# Reviewing a minibinder against a Glycomyces topology modulation protein

The starting design is a 73-residue helical minibinder that rests on a mostly helical patch of a topology modulation protein from Glycomyces. Its third helix supplies the middle of the interface, flanked by the first and fourth. Every structure and binding effect here is a computed estimate, and none has been measured.

Target sequence, possibly a single domain: MKRVVIVGSGGSGKSHLSRALGQRLEIPVTHLDAVYFDEHWNPLPKNEFARAQEQLVAAPEWIIDGNHNSTLPIRLREADTVVLMDVSTVAALWGAVSRQIRHGAGQHGNGIHNRLNWAVIRYIATYRKQMRPKVLDNIRRHAAEGAEVVRLRNRRQTRTWLRQLDASR

Starting binder: DEELERDQDALVDDVAAYLKDPSKKRRLRRRLERLRRKYGPKKTQIMLIAAAGANIPKQEDAERFFRELFAPD

Predicted complex (target, then binder):
């Protein structure tokens, strides 16, 4: 496992998994949301965002976390492993709400990064209908022949998968 | 998990139907009571928030939806 695509709903824990996997494998991790915005918080033009991904996947080893369906084929063609964080809508939203509760107790000024707003709720609520079919279609059409597709539906499956990975190293 | 997602989809549809026809308020409340017995109050609340999120673009309209759904009458 050297070239890993990680996709899934907001609230699924994919960023946590990508960091944990990168640490275990000693492979560089890129979070696409951090690449998507320039220094002025504007989205990159689509062709520049695509070009950045072409450069990332040219390396021999990488972990790339993020959906961004329109450019997903670039990553899928080069991946030897595709990890789908396929949690339920309830689980994803519960995770987001639980994070908000913990940070909401943190006093004034500390809630800015994890505030649960209606836009986030709508994104999570619509993911399985609007985004998941597109992600699955991309995997089916563009994943390289012989690439492993790993579907993780909950924390227990994620922990089990990571333990199996540790045992085979 | 498959059953939960089917129940979630049904709740999304029932919220949509209530939004088009307010006379369906009692039908939606009965479904919520069944879900509360099946999944418990916390998970049912999350399911309702998700169903509202799937149907209602604006936060102001979602707040009105919650007020009216649980109002006496």
């Amino acid at each position: 496992m050297k070239r890993v695509v990680i996709v899934g709903s907001g609230g699924s824990g994919k960023s946590h998994l990508s960091r944990a996997l990168g640490q275990r494998l000693e492979i560089p991790v890129t979070h696409l949301d951090a690449v998507y915005f320039d220094e002025h918080w504007n989205p990159l033009p689509k062709n520049e965002f695509a070009r950045a991904q072409e450069q990332l996947v040219a390396a021999p080893e990488w972990i790339i976390d993020g959906n961004h369906n329109s450019t997903l084929p670039i990553r899928l063609r080069e991946a030897d492993t595709v990890v789908l964080m396929d949690v339920s809508t309830v689980a994803a939203l519960w995770g987001a709400v639980s994070r908000q509760i913990r940070h909401g107790a943190g006093q004034h000024g500390n809630g800015i990064h994890n505030r649960l707003n209606w836009a986030v709720i709508r994104y999570i609520a619509t993911y399985r209908k609007q985004m998941r079919p597109k992600v699955l279609d991309n995997i089916r059409r563009h994943a390289a022949e012989g690439a492993e597709v790993v579907r993780l539906r909950n924390r227990r499956q994620t922990r089990t998968w990571l333990r199996q990975l540790d045992a085979s190293r | 998990d498959e059953e939960l997602e089917r129940d979630q989809d049904a709740l999304v549809d029932d919220v949509a139907a209530y939004l088009k026809d307010p006379s369906k308020k009692r039908r939606l409340r009965r479904r919520l009571e069944r879900l509360r017995r099946k999944y418990g109050p916390k998970k049912t609340q999350i399911m309702l928030i998700a169903a509202a999120g799937a149907n209602i673009p604006k936060q102001e309209d979602a707040e009105r939806f919650f007020r009216e759904l649980f109002a006496p009458d």

On helix 3, binder Ile46 lies against target Val90, Leu93, Trp94 and Val97, while binder Ile49 meets target Ile121. The backbones of binder Gly53 and Ile56 hydrogen-bond to target Arg122 and Trp118, respectively. On helix 1, binder Glu5 forms a salt bridge with target Arg128 and a hydrogen bond to the backbone of target Thr89.

## 1. Ile49→Thr

With Ile49→Thr, predicted affinity is higher. The new threonine keeps isoleucine's contact with target Ile121 and adds target Leu93 and Ile112. Binder Gln45 and Ile46 also reach Ile112, and binder Ala54 gains a backbone hydrogen bond to target Arg122, although the Val97 contact and the Thr89 hydrogen bond disappear. The shorter side chain may let helix 3 settle closer. Thr49 is carried forward.

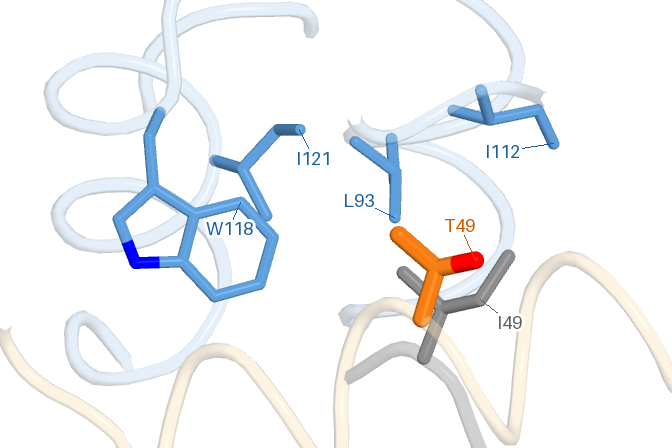
Ile49→Thr beside target Leu93, Ile112, Trp118 and Ile121, with the old side chain gray, the new one orange and target residues blue. These views use one predicted model apiece and draw its polar contacts as dashes; the text goes by what most predictions agree on, which may be fewer bonds.

## 2. Ile46→Trp, Ala52→Phe and Gly53→Gln

Together, Ile46→Trp, Ala52→Phe and Gly53→Gln rank far lower than the best design so far, with no reliable binding pose. Previously, Ile46 filled the hydrophobic patch around target Leu93, Ala52 grazed target Trp118, and Gly53 bonded to target Arg122. Each mutation adds bulk to helix 3, so crowding is plausible, but none can be singled out.

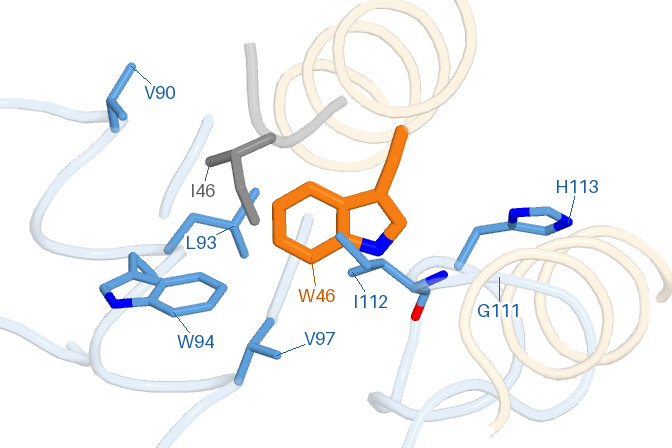
Ile46→Trp laid onto the earlier pose, near target Val90, Leu93, Trp94 and Ile112.

## 3. Lys42→Leu

Lys42→Leu comes out far behind in the prediction, and the binder cannot be placed with confidence. This helix 3 lysine has no persistent target contact in the best design so far, so the contacts do not explain the drop.

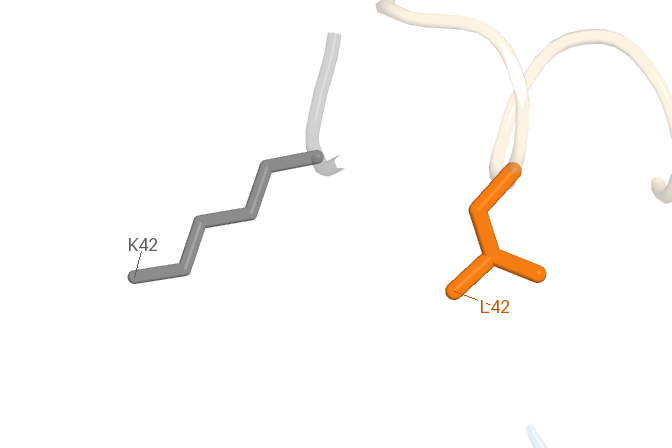
Lys42→Leu laid onto the earlier pose, with no target residue close enough to draw.

## 4. Gly53→Trp

Predicted affinity is much lower for Gly53→Trp, whose pose is uncertain. Glycine, having no side chain, lets the helix 3 backbone approach target Arg122 for a hydrogen bond. A large indole ring probably obstructs that approach.

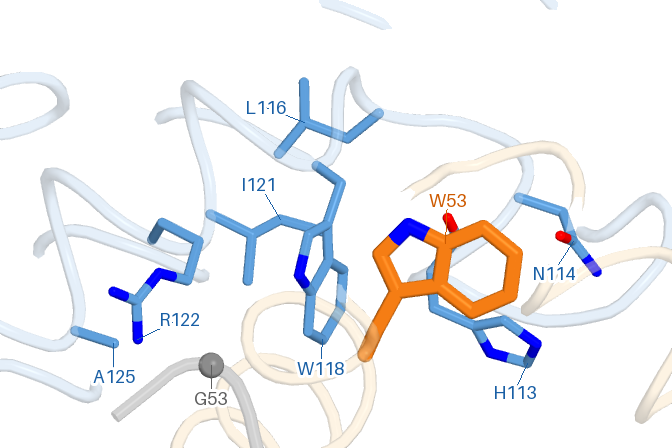
Gly53→Trp laid onto the earlier pose, near target Trp118, Ile121, Arg122 and Ala125.

## 5. Glu5→Arg, Gly53→Val and Lys58→Leu

The combination of Glu5→Arg, Gly53→Val and Lys58→Leu also ranks far lower, without a dependable pose. Arginine puts a positive charge where glutamate paired with target Arg128, and valine adds a branch where glycine approached target Arg122. Lys58, in a binder loop, only brushed target Trp118. Repulsion and crowding are both possible, and this round cannot separate them.

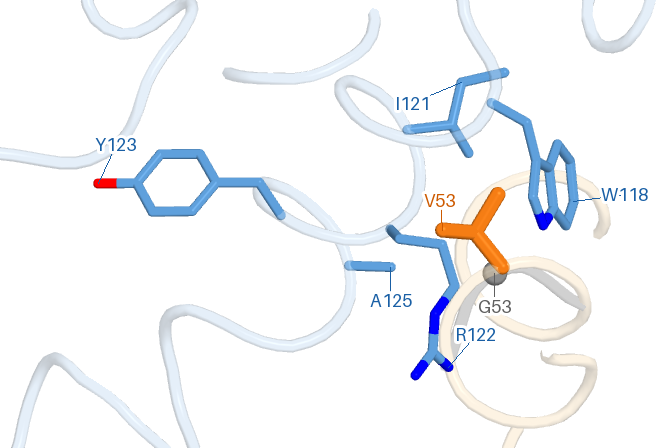
Gly53→Val laid onto the earlier pose, near target Trp118, Ile121, Arg122 and Ala125.

## 6. Glu63→Leu

Glu63→Leu ranks lower. The helix 4 glutamate lightly touches target His113 and Asn114, whereas leucine makes no lasting contact. Binder Gln45 also loses target Ile112, and binder Ala54 loses its bond to target Arg122. A polar side chain may suit this polar edge better, though the evidence is thin.

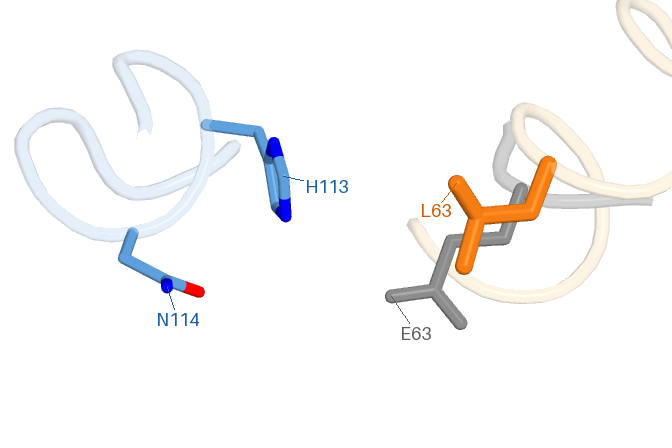
Glu63→Leu beside target His113 and Asn114.

## 7. Ile46→Leu

Ile46→Leu comes out ahead in the prediction. Both side chains touch target Val90, Leu93, Trp94 and Ile112, so any advantage here probably lies in shape, since leucine branches farther from the backbone. Binder Glu5 regains its hydrogen bond to the backbone of target Thr89 and adds one to the side chain, while Ala54's bond to target Arg122 is lost. Leu46 joins Thr49 in the best design so far.

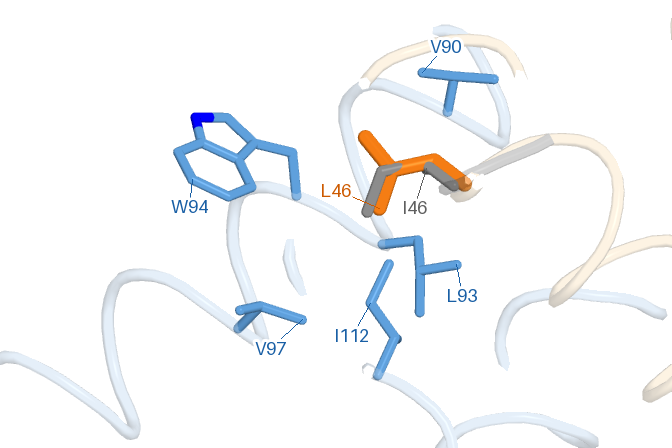
Ile46→Leu among target Val90, Leu93, Trp94, Val97 and Ile112.

## 8. Lys42→Leu

Repeated alongside Leu46, Lys42→Leu again ranks far lower and yields no trustworthy pose. The lysine still has no consistent target partner, so the penalty recurs without an evident cause.

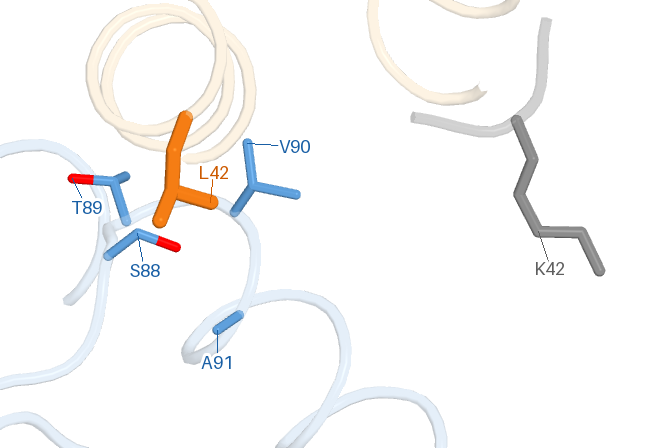
Lys42→Leu laid onto the earlier pose, near target Ser88, Thr89, Val90 and Ala91.

## 9. Glu5→Ala

For Glu5→Ala, predicted affinity is lower. Glutamate touches target Ser88, hydrogen-bonds to Thr89 and forms the salt bridge with Arg128, and alanine keeps none of these. This single mutation suggests that the acidic side chain helps anchor helix 1.

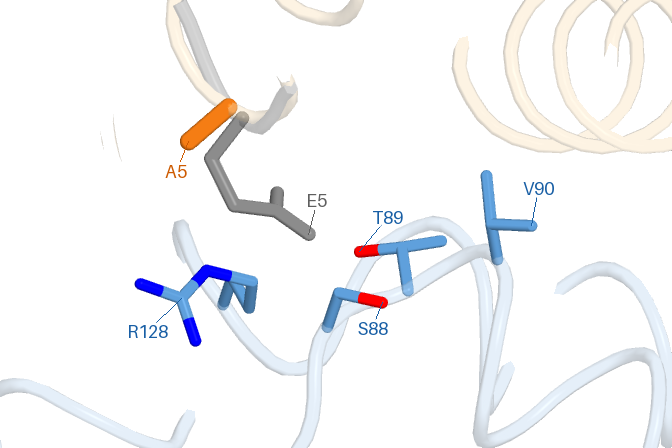
Glu5→Ala beside target Ser88, Thr89, Val90 and Arg128.

## 10. Glu5→Asp, Gln8→Leu and Gln45→Glu

The variant with Glu5→Asp, Gln8→Leu and Gln45→Glu ranks higher. The shorter Asp5 gives up target Ser88 and Thr89 but retains the Arg128 salt bridge. Leu8 rests against target Thr89, where glutamine only skimmed Val90, and Glu45 loses glutamine's contact with target Ile112. The unchanged binder Asp9 now forms salt bridges with target Arg128 and Lys129.

Better charge pairing and packing along helix 1 could account for the gain, but no single mutation can be credited. All three are kept.

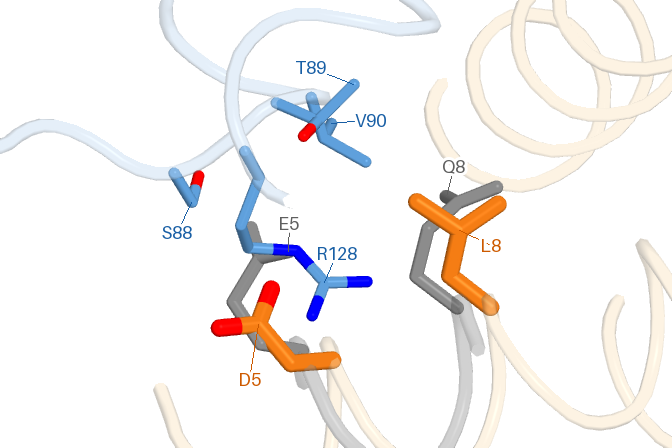
Glu5→Asp and Gln8→Leu beside target Ser88, Thr89, Val90 and Arg128.

## 11. Glu45→Phe

Glu45→Phe falls far behind in the prediction. Neither side chain holds a target contact from this helix 3 position, yet the pose shifts and binder Lys42 loses target Trp94, which it touches in the best design so far. The ring brings no new packing, and why the binder moves is unclear.

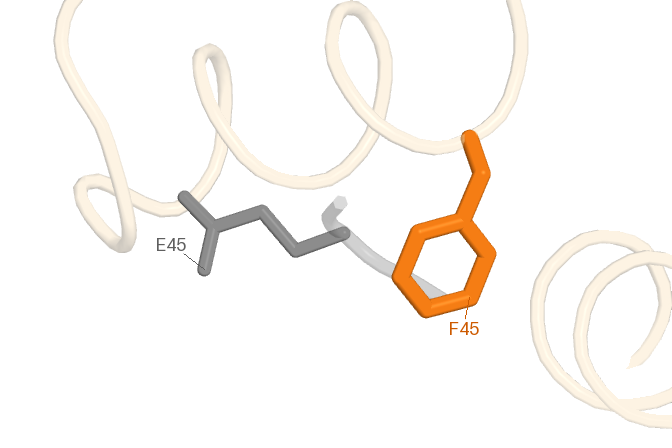
Glu45→Phe with the old binder laid onto the new pose and no target residue close enough to draw.

## 12. Ala54→Thr

Ala54→Thr leaves predicted affinity about the same. Both residues make only glancing contact with target Arg122, Ala125 and Thr126, suggesting some spare room at this point on helix 3. Alanine stays.

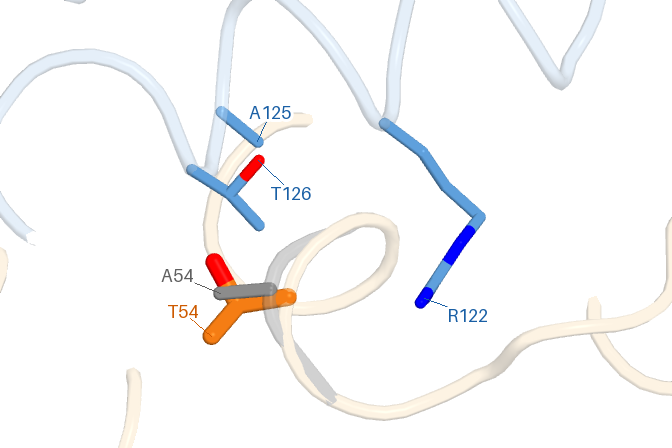
Ala54→Thr beside target Arg122, Ala125 and Thr126.

## 13. Lys42→Phe

Lys42→Phe ranks roughly level with the best design so far. Phenylalanine keeps lysine's contact with target Trp94 and adds Ile112, to no clear benefit. Position 42 thus seems not to require a positive charge in this design, and leucine's earlier results remain unexplained. Lysine is retained.

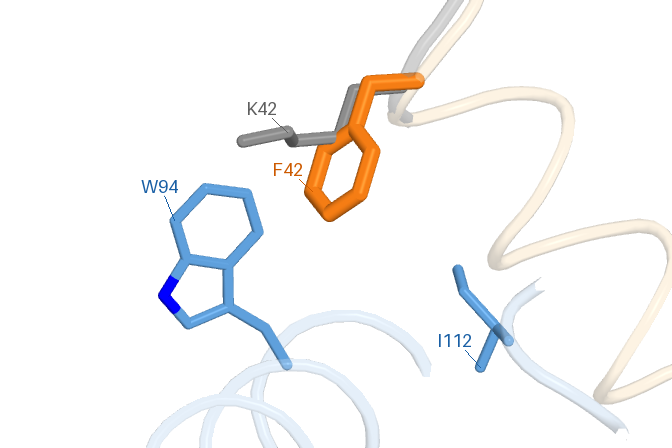
Lys42→Phe beside target Trp94 and Ile112.

## 14. Asp1→Glu, Leu46→Val and Ala50→Trp

Predicted affinity is far lower with Asp1→Glu, Leu46→Val and Ala50→Trp, and no convincing pose emerges. The terminal Asp1 had no regular target contact. Valine may underfill leucine's place against target Val90, Leu93 and Trp94, while tryptophan may not fit where Ala50 just touched target Thr89, Leu93 and Ala125. Their separate effects are unknown.

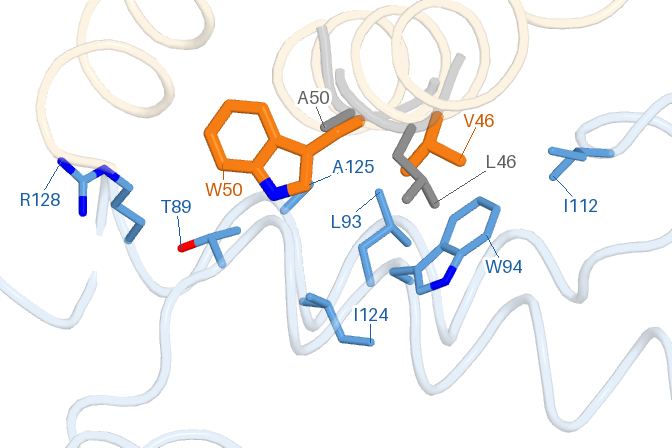
Ala50→Trp and Leu46→Val near target Thr89, Leu93, Trp94, Ala125 and Arg128.

## 15. Lys58→His

Lys58→His makes little difference to the ranking. Histidine, like lysine, only grazes target Trp118 from the binder loop, so its ring appears to add nothing. Lys58 remains.

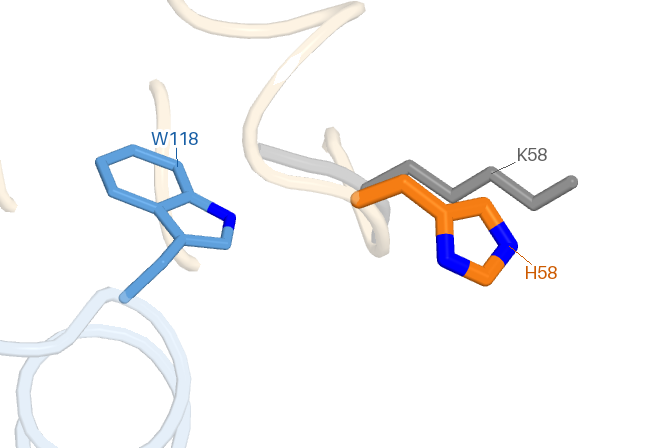
Lys58→His beside target Trp118.

## What this target wants from a binder

The best design overall comes from round 10 and carries Glu5→Asp, Gln8→Leu, Gln45→Glu, Ile46→Leu and Ile49→Thr. It ranks far higher than the start, and its interface is predicted with confidence.

Final binder: DEELDRDLDALVDDVAAYLKDPSKKRRLRRRLERLRRKYGPKKTELMLTAAAGANIPKQEDAERFFRELFAPD

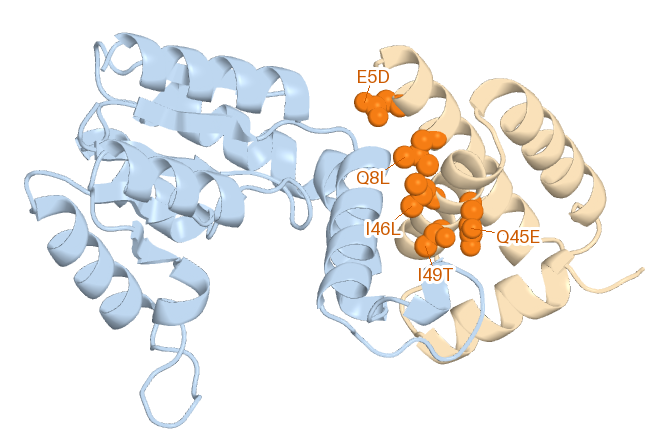
The final complex, with the target pale blue, the binder pale orange and side chains that differ from the start as orange spheres.

The predictions favor modestly sized side chains on helix 3: leucine at binder position 46 against target Val90, Leu93 and Trp94, and threonine at 49 against Leu93 and Ile121. Glycine at 53 appears to suit the close approach to target Arg122. Target Trp118 is held by binder Ala52, Gln59, Ala62, Phe66 and the Ile56 backbone, though none of these was varied alone.

On helix 1, the predictions favor an acid at position 5 facing target Arg128. In the best design, Asp9 reinforces it by pairing with target Arg128 and Lys129, while Leu4 and Leu8 cover target Val90 and Thr89.

Binder positions 54 and 58 tolerate the mutations tried there alone, without gain. The predictions argue against removing the acid at 5, adding bulk at 53, or placing leucine at 42 or 63 or phenylalanine at 45. Tryptophan at 46 or 50 and phenylalanine at 52 also warrant caution, although each was tested only alongside other mutations.